# Mutating a minibinder against HypC

The target is the hydrogenase maturation factor HypC from Pseudomonadota.

Target sequence: MCLAIPARVVSLDADDMATVALEGIRKLVSTALIDDVAVGEYVLVHVGFALHKLSEEEADRTLKLMMEAGVLAEELEEMAAAGSTGDAP

Starting binder: SPEGERLFAEMFNLIVEIARYMPDKGAAADIAVEAMDIGQTEEGMREAIRELKEILERAKREAAQ

Modelled complex:
Amino acid sequence: MCLAIPARVVSLDADDMATVALEGIRKLVSTALIDDVAVGEYVLVHVGFALHKLSEEEADRTLKLMMEAGVLAEELEEMAAAGSTGDAP
Amino acid sequence: SPEGERLFAEMFNLIVEIARYMPDKGAAADIAVEAMDIGQTEEGMREAIRELKEILERAKREAAQ
Repeated sequence: MCLAIPARVVSLDADDMATVALEGIRKLVSTALIDDVAVGEYVLVHVGFALHKLSEEEADRTLKLMMEAGVLAEELEEMAAAGSTGDAP
Repeated sequence: SPEGERLFAEMFNLIVEIARYMPDKGAAADIAVEAMDIGQTEEGMREAIRELKEILERAKREAAQ
């Protein structure tokens, strides 16, 4: 099962798309499911969609918990692999 | 696989369209999450696509009223 992962918005694109980044990995995601996304904000990403915004503190806590649970590296690898071909049209 | 990629793109585009017709983005996000859970296999994606099409048609009818 893919987990949802926090990522920071680095650019806003046309047609409700954004580029997000985490740990040097960039991914194009749809922002169709949320409003008022801005560069520098964190979003929770799942299967090519930004599901909702996170505060920086919430994102840091979530990433820390994922790291402590030993799942962060695996999720980053899945994000990197998925972001190259099929997660966003 | 090419078929899996096609099914994923179709499912993704349906979710985006549903979000355009639904005033409640939280409800649209819930629909998207459920579709993604169902759509973890090619067969699941076909089922999710069928359901998403029905939801989209309902949303379009409600928006036209």

All structures and binding effects here come from computation, not measurement.

## Helix 1 and the target's F49

The first candidate was I15W, at a helix 1 isoleucine that rested against the target's F49. Predicted binding after this mutation was greatly reduced, so the starting binder remained the working design. No reliable bound arrangement emerged, perhaps because tryptophan was too bulky for the space.

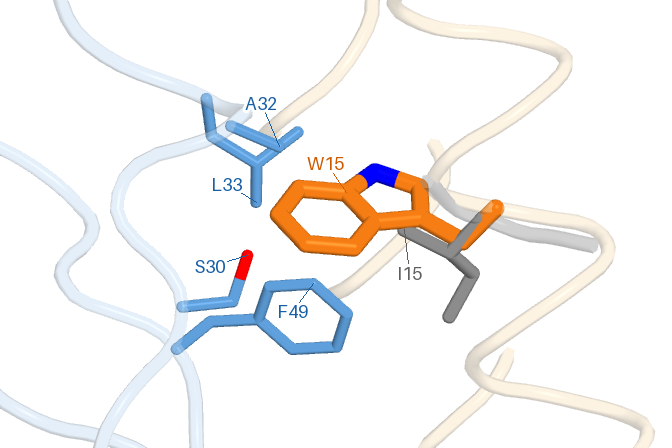
I15W overlaid on the earlier pose near S30, A32, L33 and F49, with the old side chain gray, the new one orange and target residues blue. Each close-up shows one of several predicted models, with close polar atoms joined by dashes; the description keeps to bonds found in a majority of the models.

Next came A9R/M11R/F12H. Of the old residues, only F12 steadily touched the target, at S30, G48, F49, A88 and P89. Carrying these mutations, the modelled complex appeared more stable, and this became the working design. H12 kept only F49, R11 grazed the target's V47, and R9 found no lasting partner. The binder's I15 also reached the target's L33, and its K25 formed a salt bridge with the target's D35. The binder may have seated better, though no single mutation can be credited.

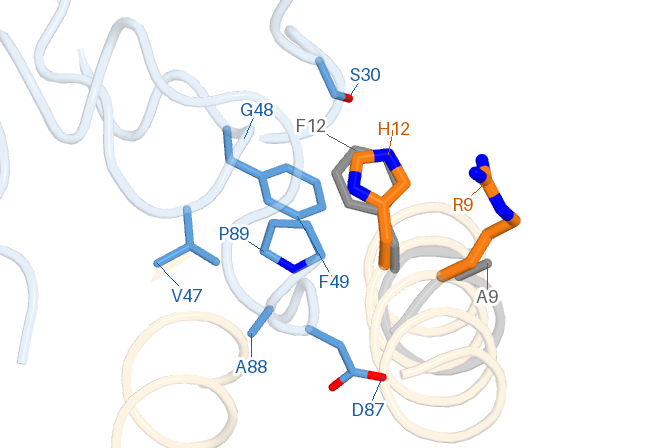
F12H and A9R, with target residues including S30, V47, F49 and P89.

## Both helices, around the target's L33 and V47

S1N/A29F/Q40Y changed a loop serine with no steady contact, an alanine against the target's L33 and a glutamine brushing its M1. This candidate was predicted to bind far more loosely and was dropped. It could not be placed with confidence; crowding by F29 is one possible cause.

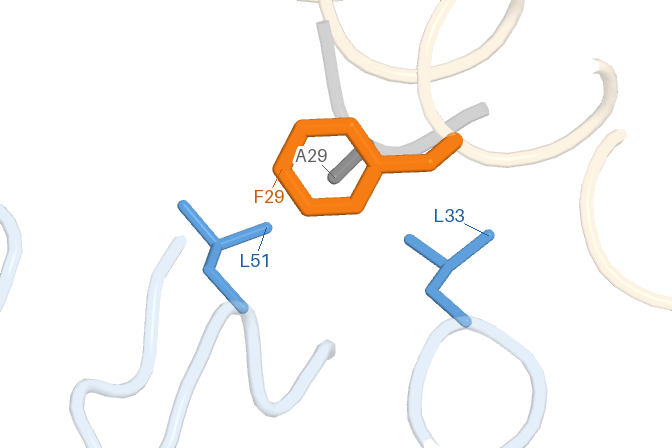
A29F beside the target's L33 and L51.

G4S/H12N replaced a glycine without a regular target partner and the histidine on the target's F49. Here the prediction was much worse binding. N12 still met F49 and added a hydrogen bond to the target's V47 backbone. That bond may not have made up for losing the ring, although G4S could also have contributed.

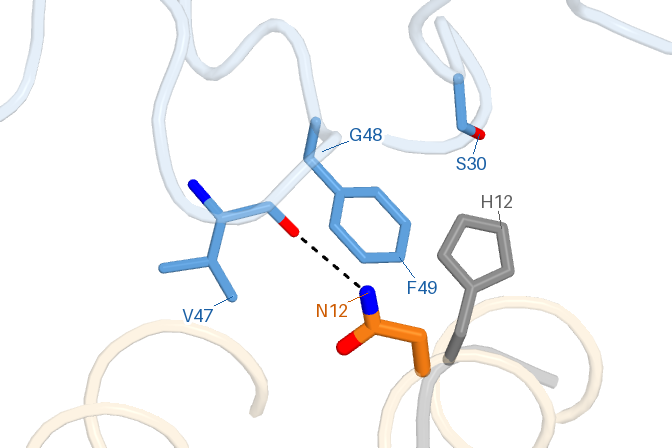
H12N with the target's S30, V47, G48 and F49.

G4S/K25A/M36D combined the same serine with mutations on helix 2. K25 had lain along the target's L33, I34 and D35, making the salt bridge and hydrogen bonding to the A32 backbone, while M36 covered the target's H46, V47 and F49. What this produced was far weaker computed binding, with no dependable pose. Removing the lysine and putting a carboxylate against a largely nonpolar patch were both plausible costs.

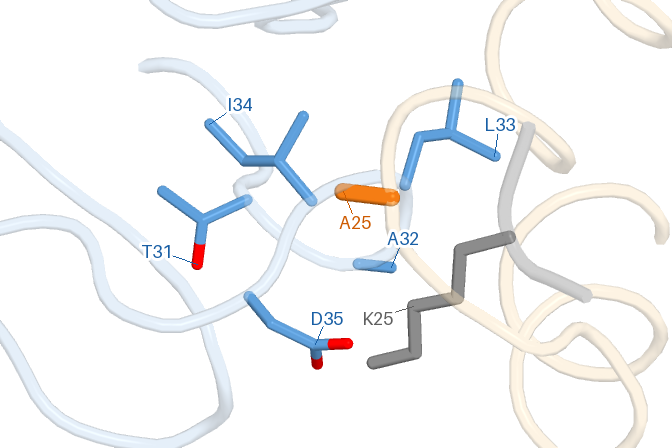
K25A overlaid on the earlier pose, by target residues T31 through D35.

A29V/M36I put branched side chains in place of the alanine on the target's L33 and the methionine on its H46, V47 and F49. Predicted binding went up, and both were carried forward. V29 stayed on L33, and I36 kept H46 and V47. Yet I15 left the target's L33, and K25 lost its hydrogen bond and salt bridge. A snugger hydrophobic fit may have outweighed those losses.

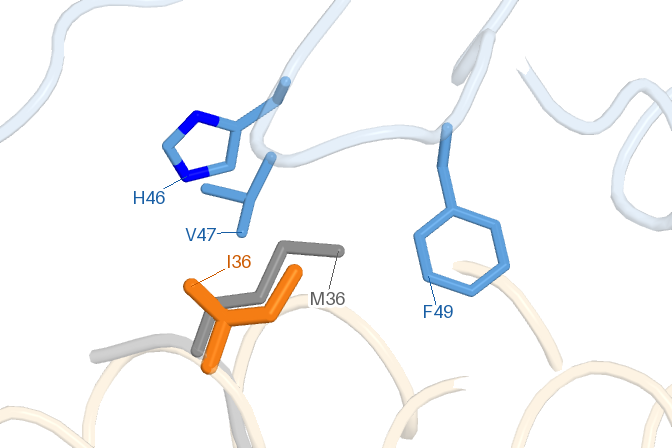
M36I against the target's H46, V47 and F49.

In G4A/V29A/E62K, only the valine had a steady target partner, L33. Binding afterwards was predicted to be sharply reduced, and no convincing complex formed. Trimming V29 may have cost packing, but earlier designs had docked with alanine there, so that is at best a partial explanation.

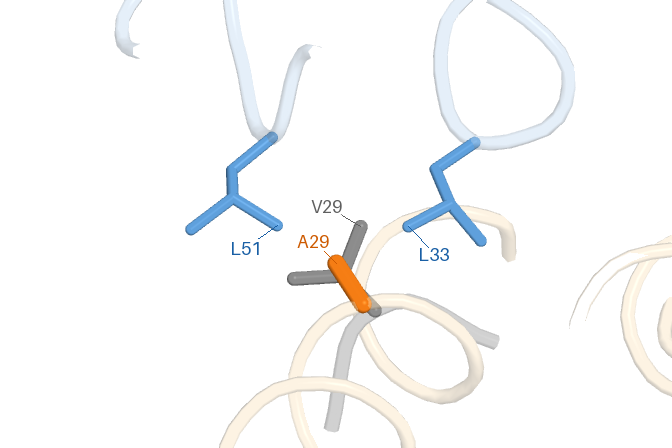
V29A near the target's L33 and L51.

## The start of helix 1

E5D shortened an acidic side chain that had no consistent contact with the target. With it, the computed complex appeared more stable, and D5 joined the working design. The aspartate made no steady contact either, so the contacts do not explain the gain.

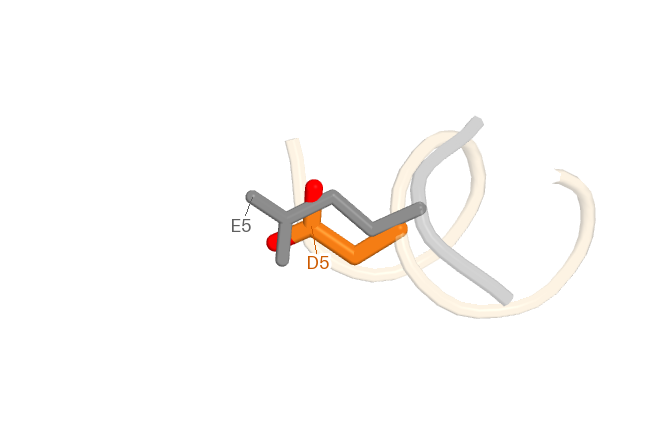
E5D, with no target residue near enough to draw.

## Positions facing the target's L51 and F49

V29Q put an amide where valine now touched the target's L33 and L51. This binder was expected to hold the target more loosely, so valine stayed. Q29 hydrogen bonded to the backbones of L33 and L51 and still leaned on L51. Those bonds probably failed to repay the cost of stripping water from the amide and giving up packing on L33.

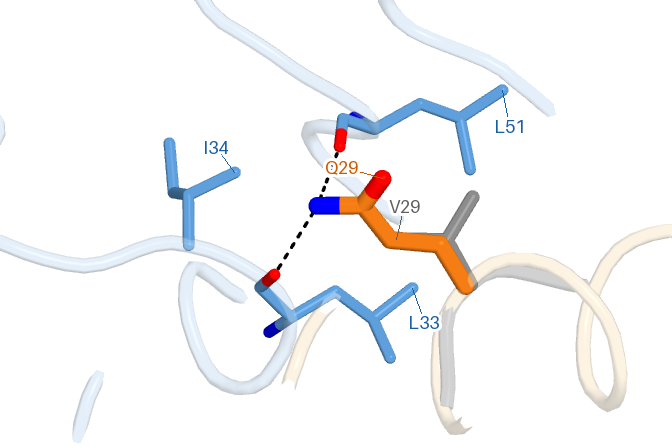
V29Q with the target's L33, I34 and L51.

H12I exchanged the histidine on the target's F49 for an aliphatic residue. The variant bound much worse in the prediction and had no trustworthy pose. A side chain branching close to the backbone may have been a poor substitute for a flat, polar ring.

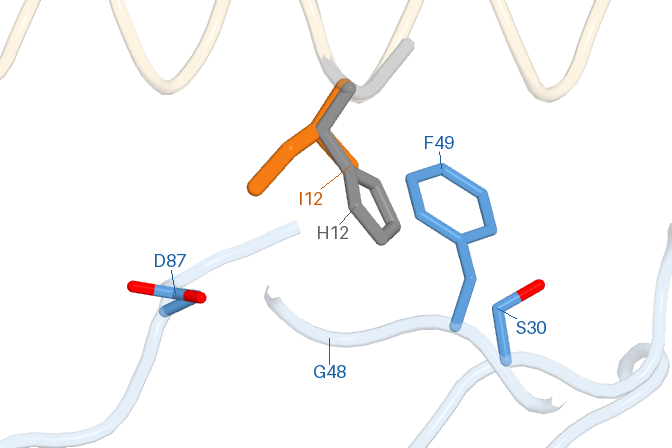
H12I overlaid on the earlier pose, near the target's S30, G48, F49 and D87.

H12F returned that same F49 contact to its original phenylalanine. The result was far weaker predicted binding, again without a settled placement. This isolated reversal supports a role for histidine in the working design, and suggests that an aromatic ring alone was not enough.

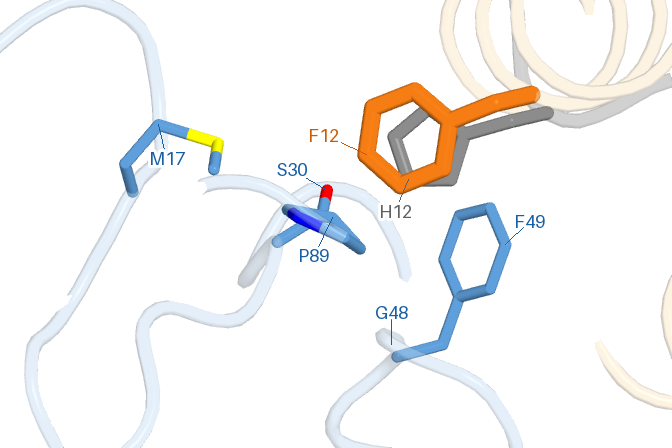
H12F among the target's M17, S30, G48, F49 and P89.

## Helix 2 near the target's H46 and N-terminus

I36S/Q40E altered the isoleucine on the target's H46 and V47 and the glutamine on its M1. Modelled binding went down steeply. S36 held only V47, E40 just skimmed the target's C2, and the binder's F8 came off V47. Lost hydrophobic bulk is a likely cause, though the new charge was not tested separately.

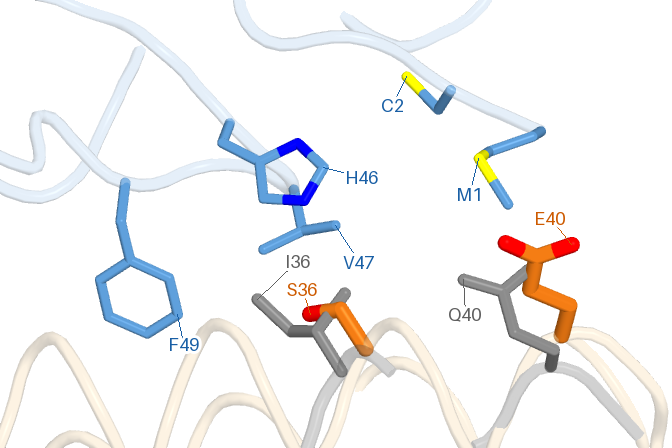
I36S/Q40E with the target's M1, C2, H46, V47 and F49.

## Across the target's H46 to L51 stretch

I15M swapped the isoleucine on the target's F49 for a more flexible chain. Computed binding after the swap was greatly reduced. M15 still touched F49 and K25 regained its bond to the target's A32 backbone, but the binder's V33 lost the target's L51. The mutation may have shifted how the helices sat.

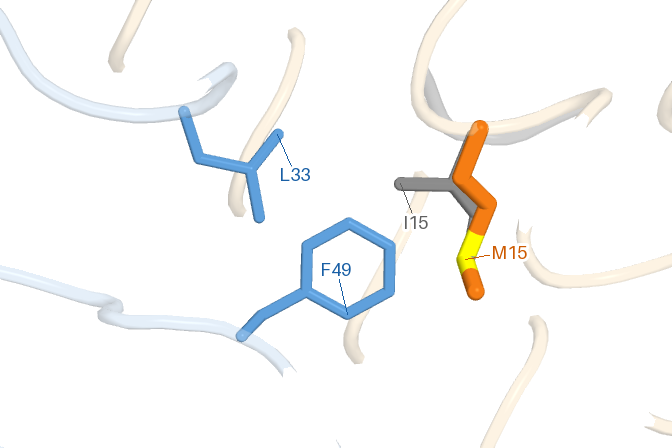
I15M beside the target's L33 and F49.

F8Y/V16M enlarged the phenylalanine on the target's V47 and the valine on its A32 and F49. Carrying the pair, the modelled complex appeared far less stable. The old contacts survived, while Y8 added a hydrogen bond to the V47 backbone and M16 reached the target's S30. Nothing in those contacts accounts for the drop.

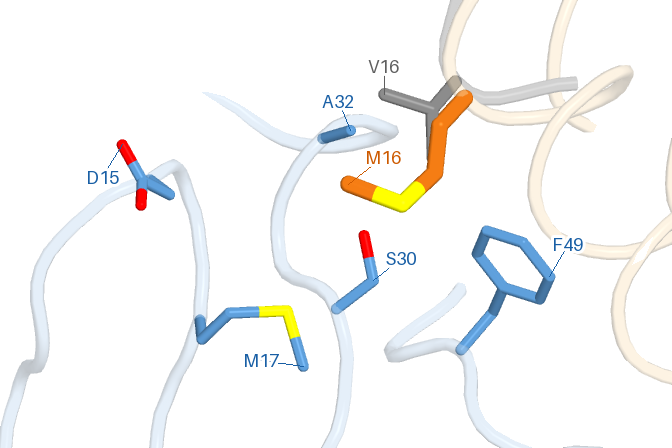
V16M with the target's D15, M17, S30, A32 and F49.

H12N/N13E/I36L changed the histidine on the target's F49, an asparagine with no steady partner, and the isoleucine on the target's H46 and V47. This binder was predicted to attach much more loosely. N12 kept F49, L36 spanned H46, V47 and F49, and the binder's D37 hydrogen bonded to H46. However, its F8, A19 and K25 lost their packing on the target's V47, A32 and L33 respectively, suggesting that local gains came at the expense of the wider fit.

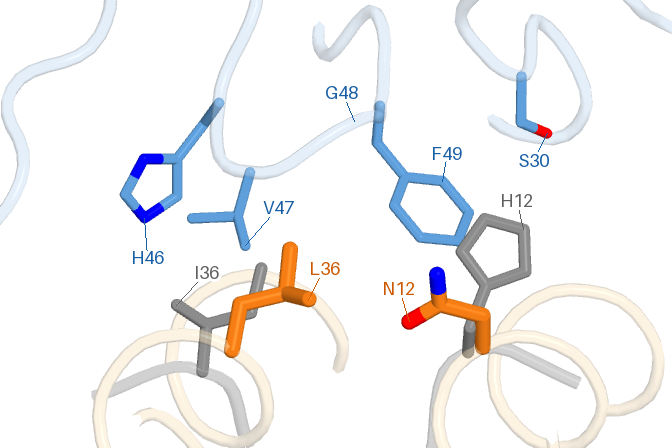
I36L and H12N near the target's S30 and H46 through F49.

F8W/H12L/V33I replaced residues that sat on the target's V47, F49 and L51, in that order. The prediction for this variant was much worse binding, with no clear docking position. Added bulk at 8 or 33 could have interfered, but losing histidine had been costly even on its own.

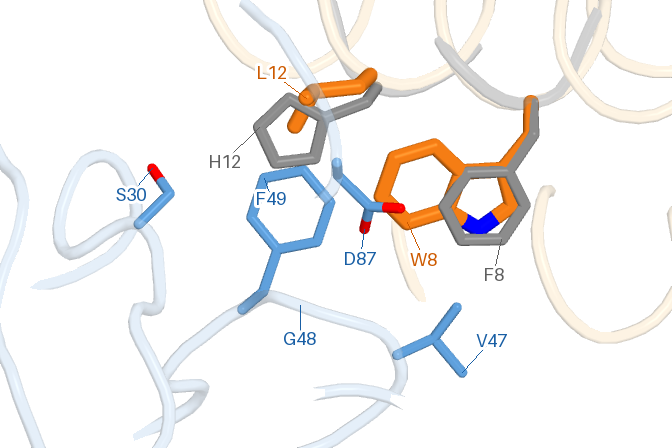
F8W and H12L overlaid on the earlier pose, by the target's S30, V47, G48, F49 and D87.

H12F/I36M restored starting residues where histidine met the target's F49 and isoleucine met its H46 and V47. What came out was far weaker computed binding. F12 touched the target's S30 and F49, M36 covered H46, V47 and F49, and I15 regained the target's L33. Broader contact did not rescue phenylalanine, consistent with a preference for histidine.

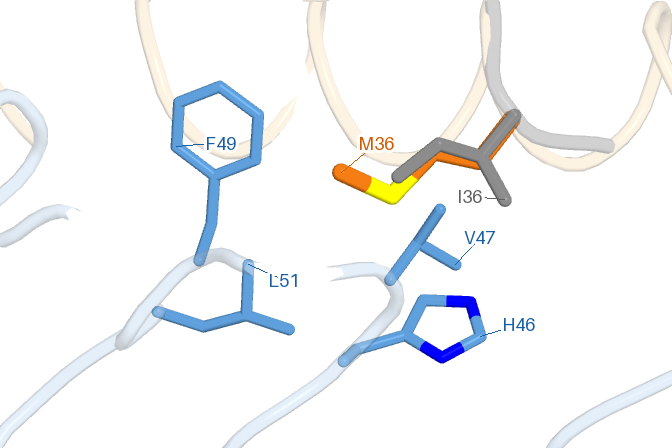
I36M with the target's H46, V47, F49 and L51.

H12S/V16R/I36M changed those same positions plus the valine on the target's A32 and F49. Predicted binding fell a long way. S12 and R16 each touched the target's F49 and P89, R16 hydrogen bonded to its D15 backbone, and M36 covered its H46, V47 and F49. The binder's I15 regained L33 and its K25 bonded to the A32 backbone, but its V29 lost the target's L51. Losing histidine or partly burying arginine may have been responsible.

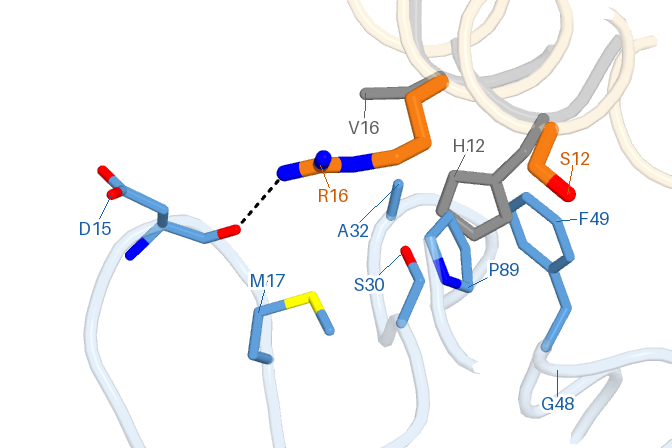
V16R and H12S with target residues including D15, A32, F49 and P89.

## The whole interface

The best design overall was the one reached with E5D. It carried E5D/A9R/M11R/F12H/A29V/M36I and was predicted to bind far better than the start, with a confidently modelled interface.

Final sequence: SPEGDRLFRERHNLIVEIARYMPDKGAAVDIAVEAIDIGQTEEGMREAIRELKEILERAKREAAQ

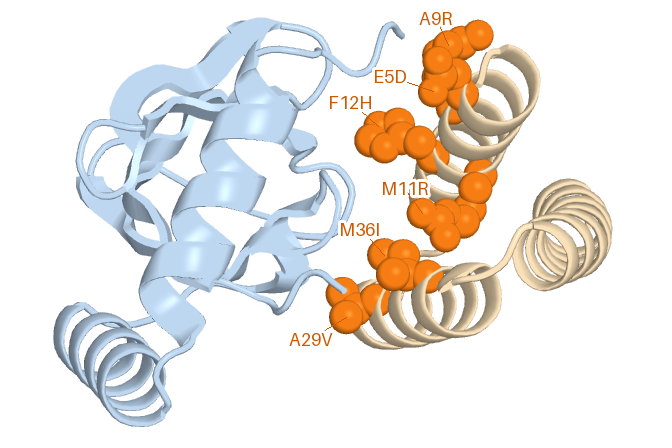
The final complex, with the target pale blue, the binder pale orange and side chains that differ from the start as orange spheres.

Against HypC, the predictions favor a mostly hydrophobic face built from two helices. On helix 1, F8 covers the target's V47, H12, I15 and V16 gather around its F49, and V16 and A19 meet its A32. Histidine at 12 is the clearest preference, since every candidate that replaced it fared far worse. At 15, isoleucine is favored over methionine or tryptophan.

On helix 2, the predictions favor compact, branched nonpolar residues: V29 on the target's L33 and L51, V33 on L51, and I36 on H46 and V47. The longer polar K25 and Q40 flank them, beside the target's D35 and M1, although the evidence for 25, 33, 36 and 40 comes only from combined mutations. Aspartate is favored over glutamate at 5 for reasons the contacts leave open.

The predictions argue against large aromatics at 15 and possibly 29, polar residues at 29 and probably 36, and choosing a mutation just because it adds a hydrogen bond or another contact.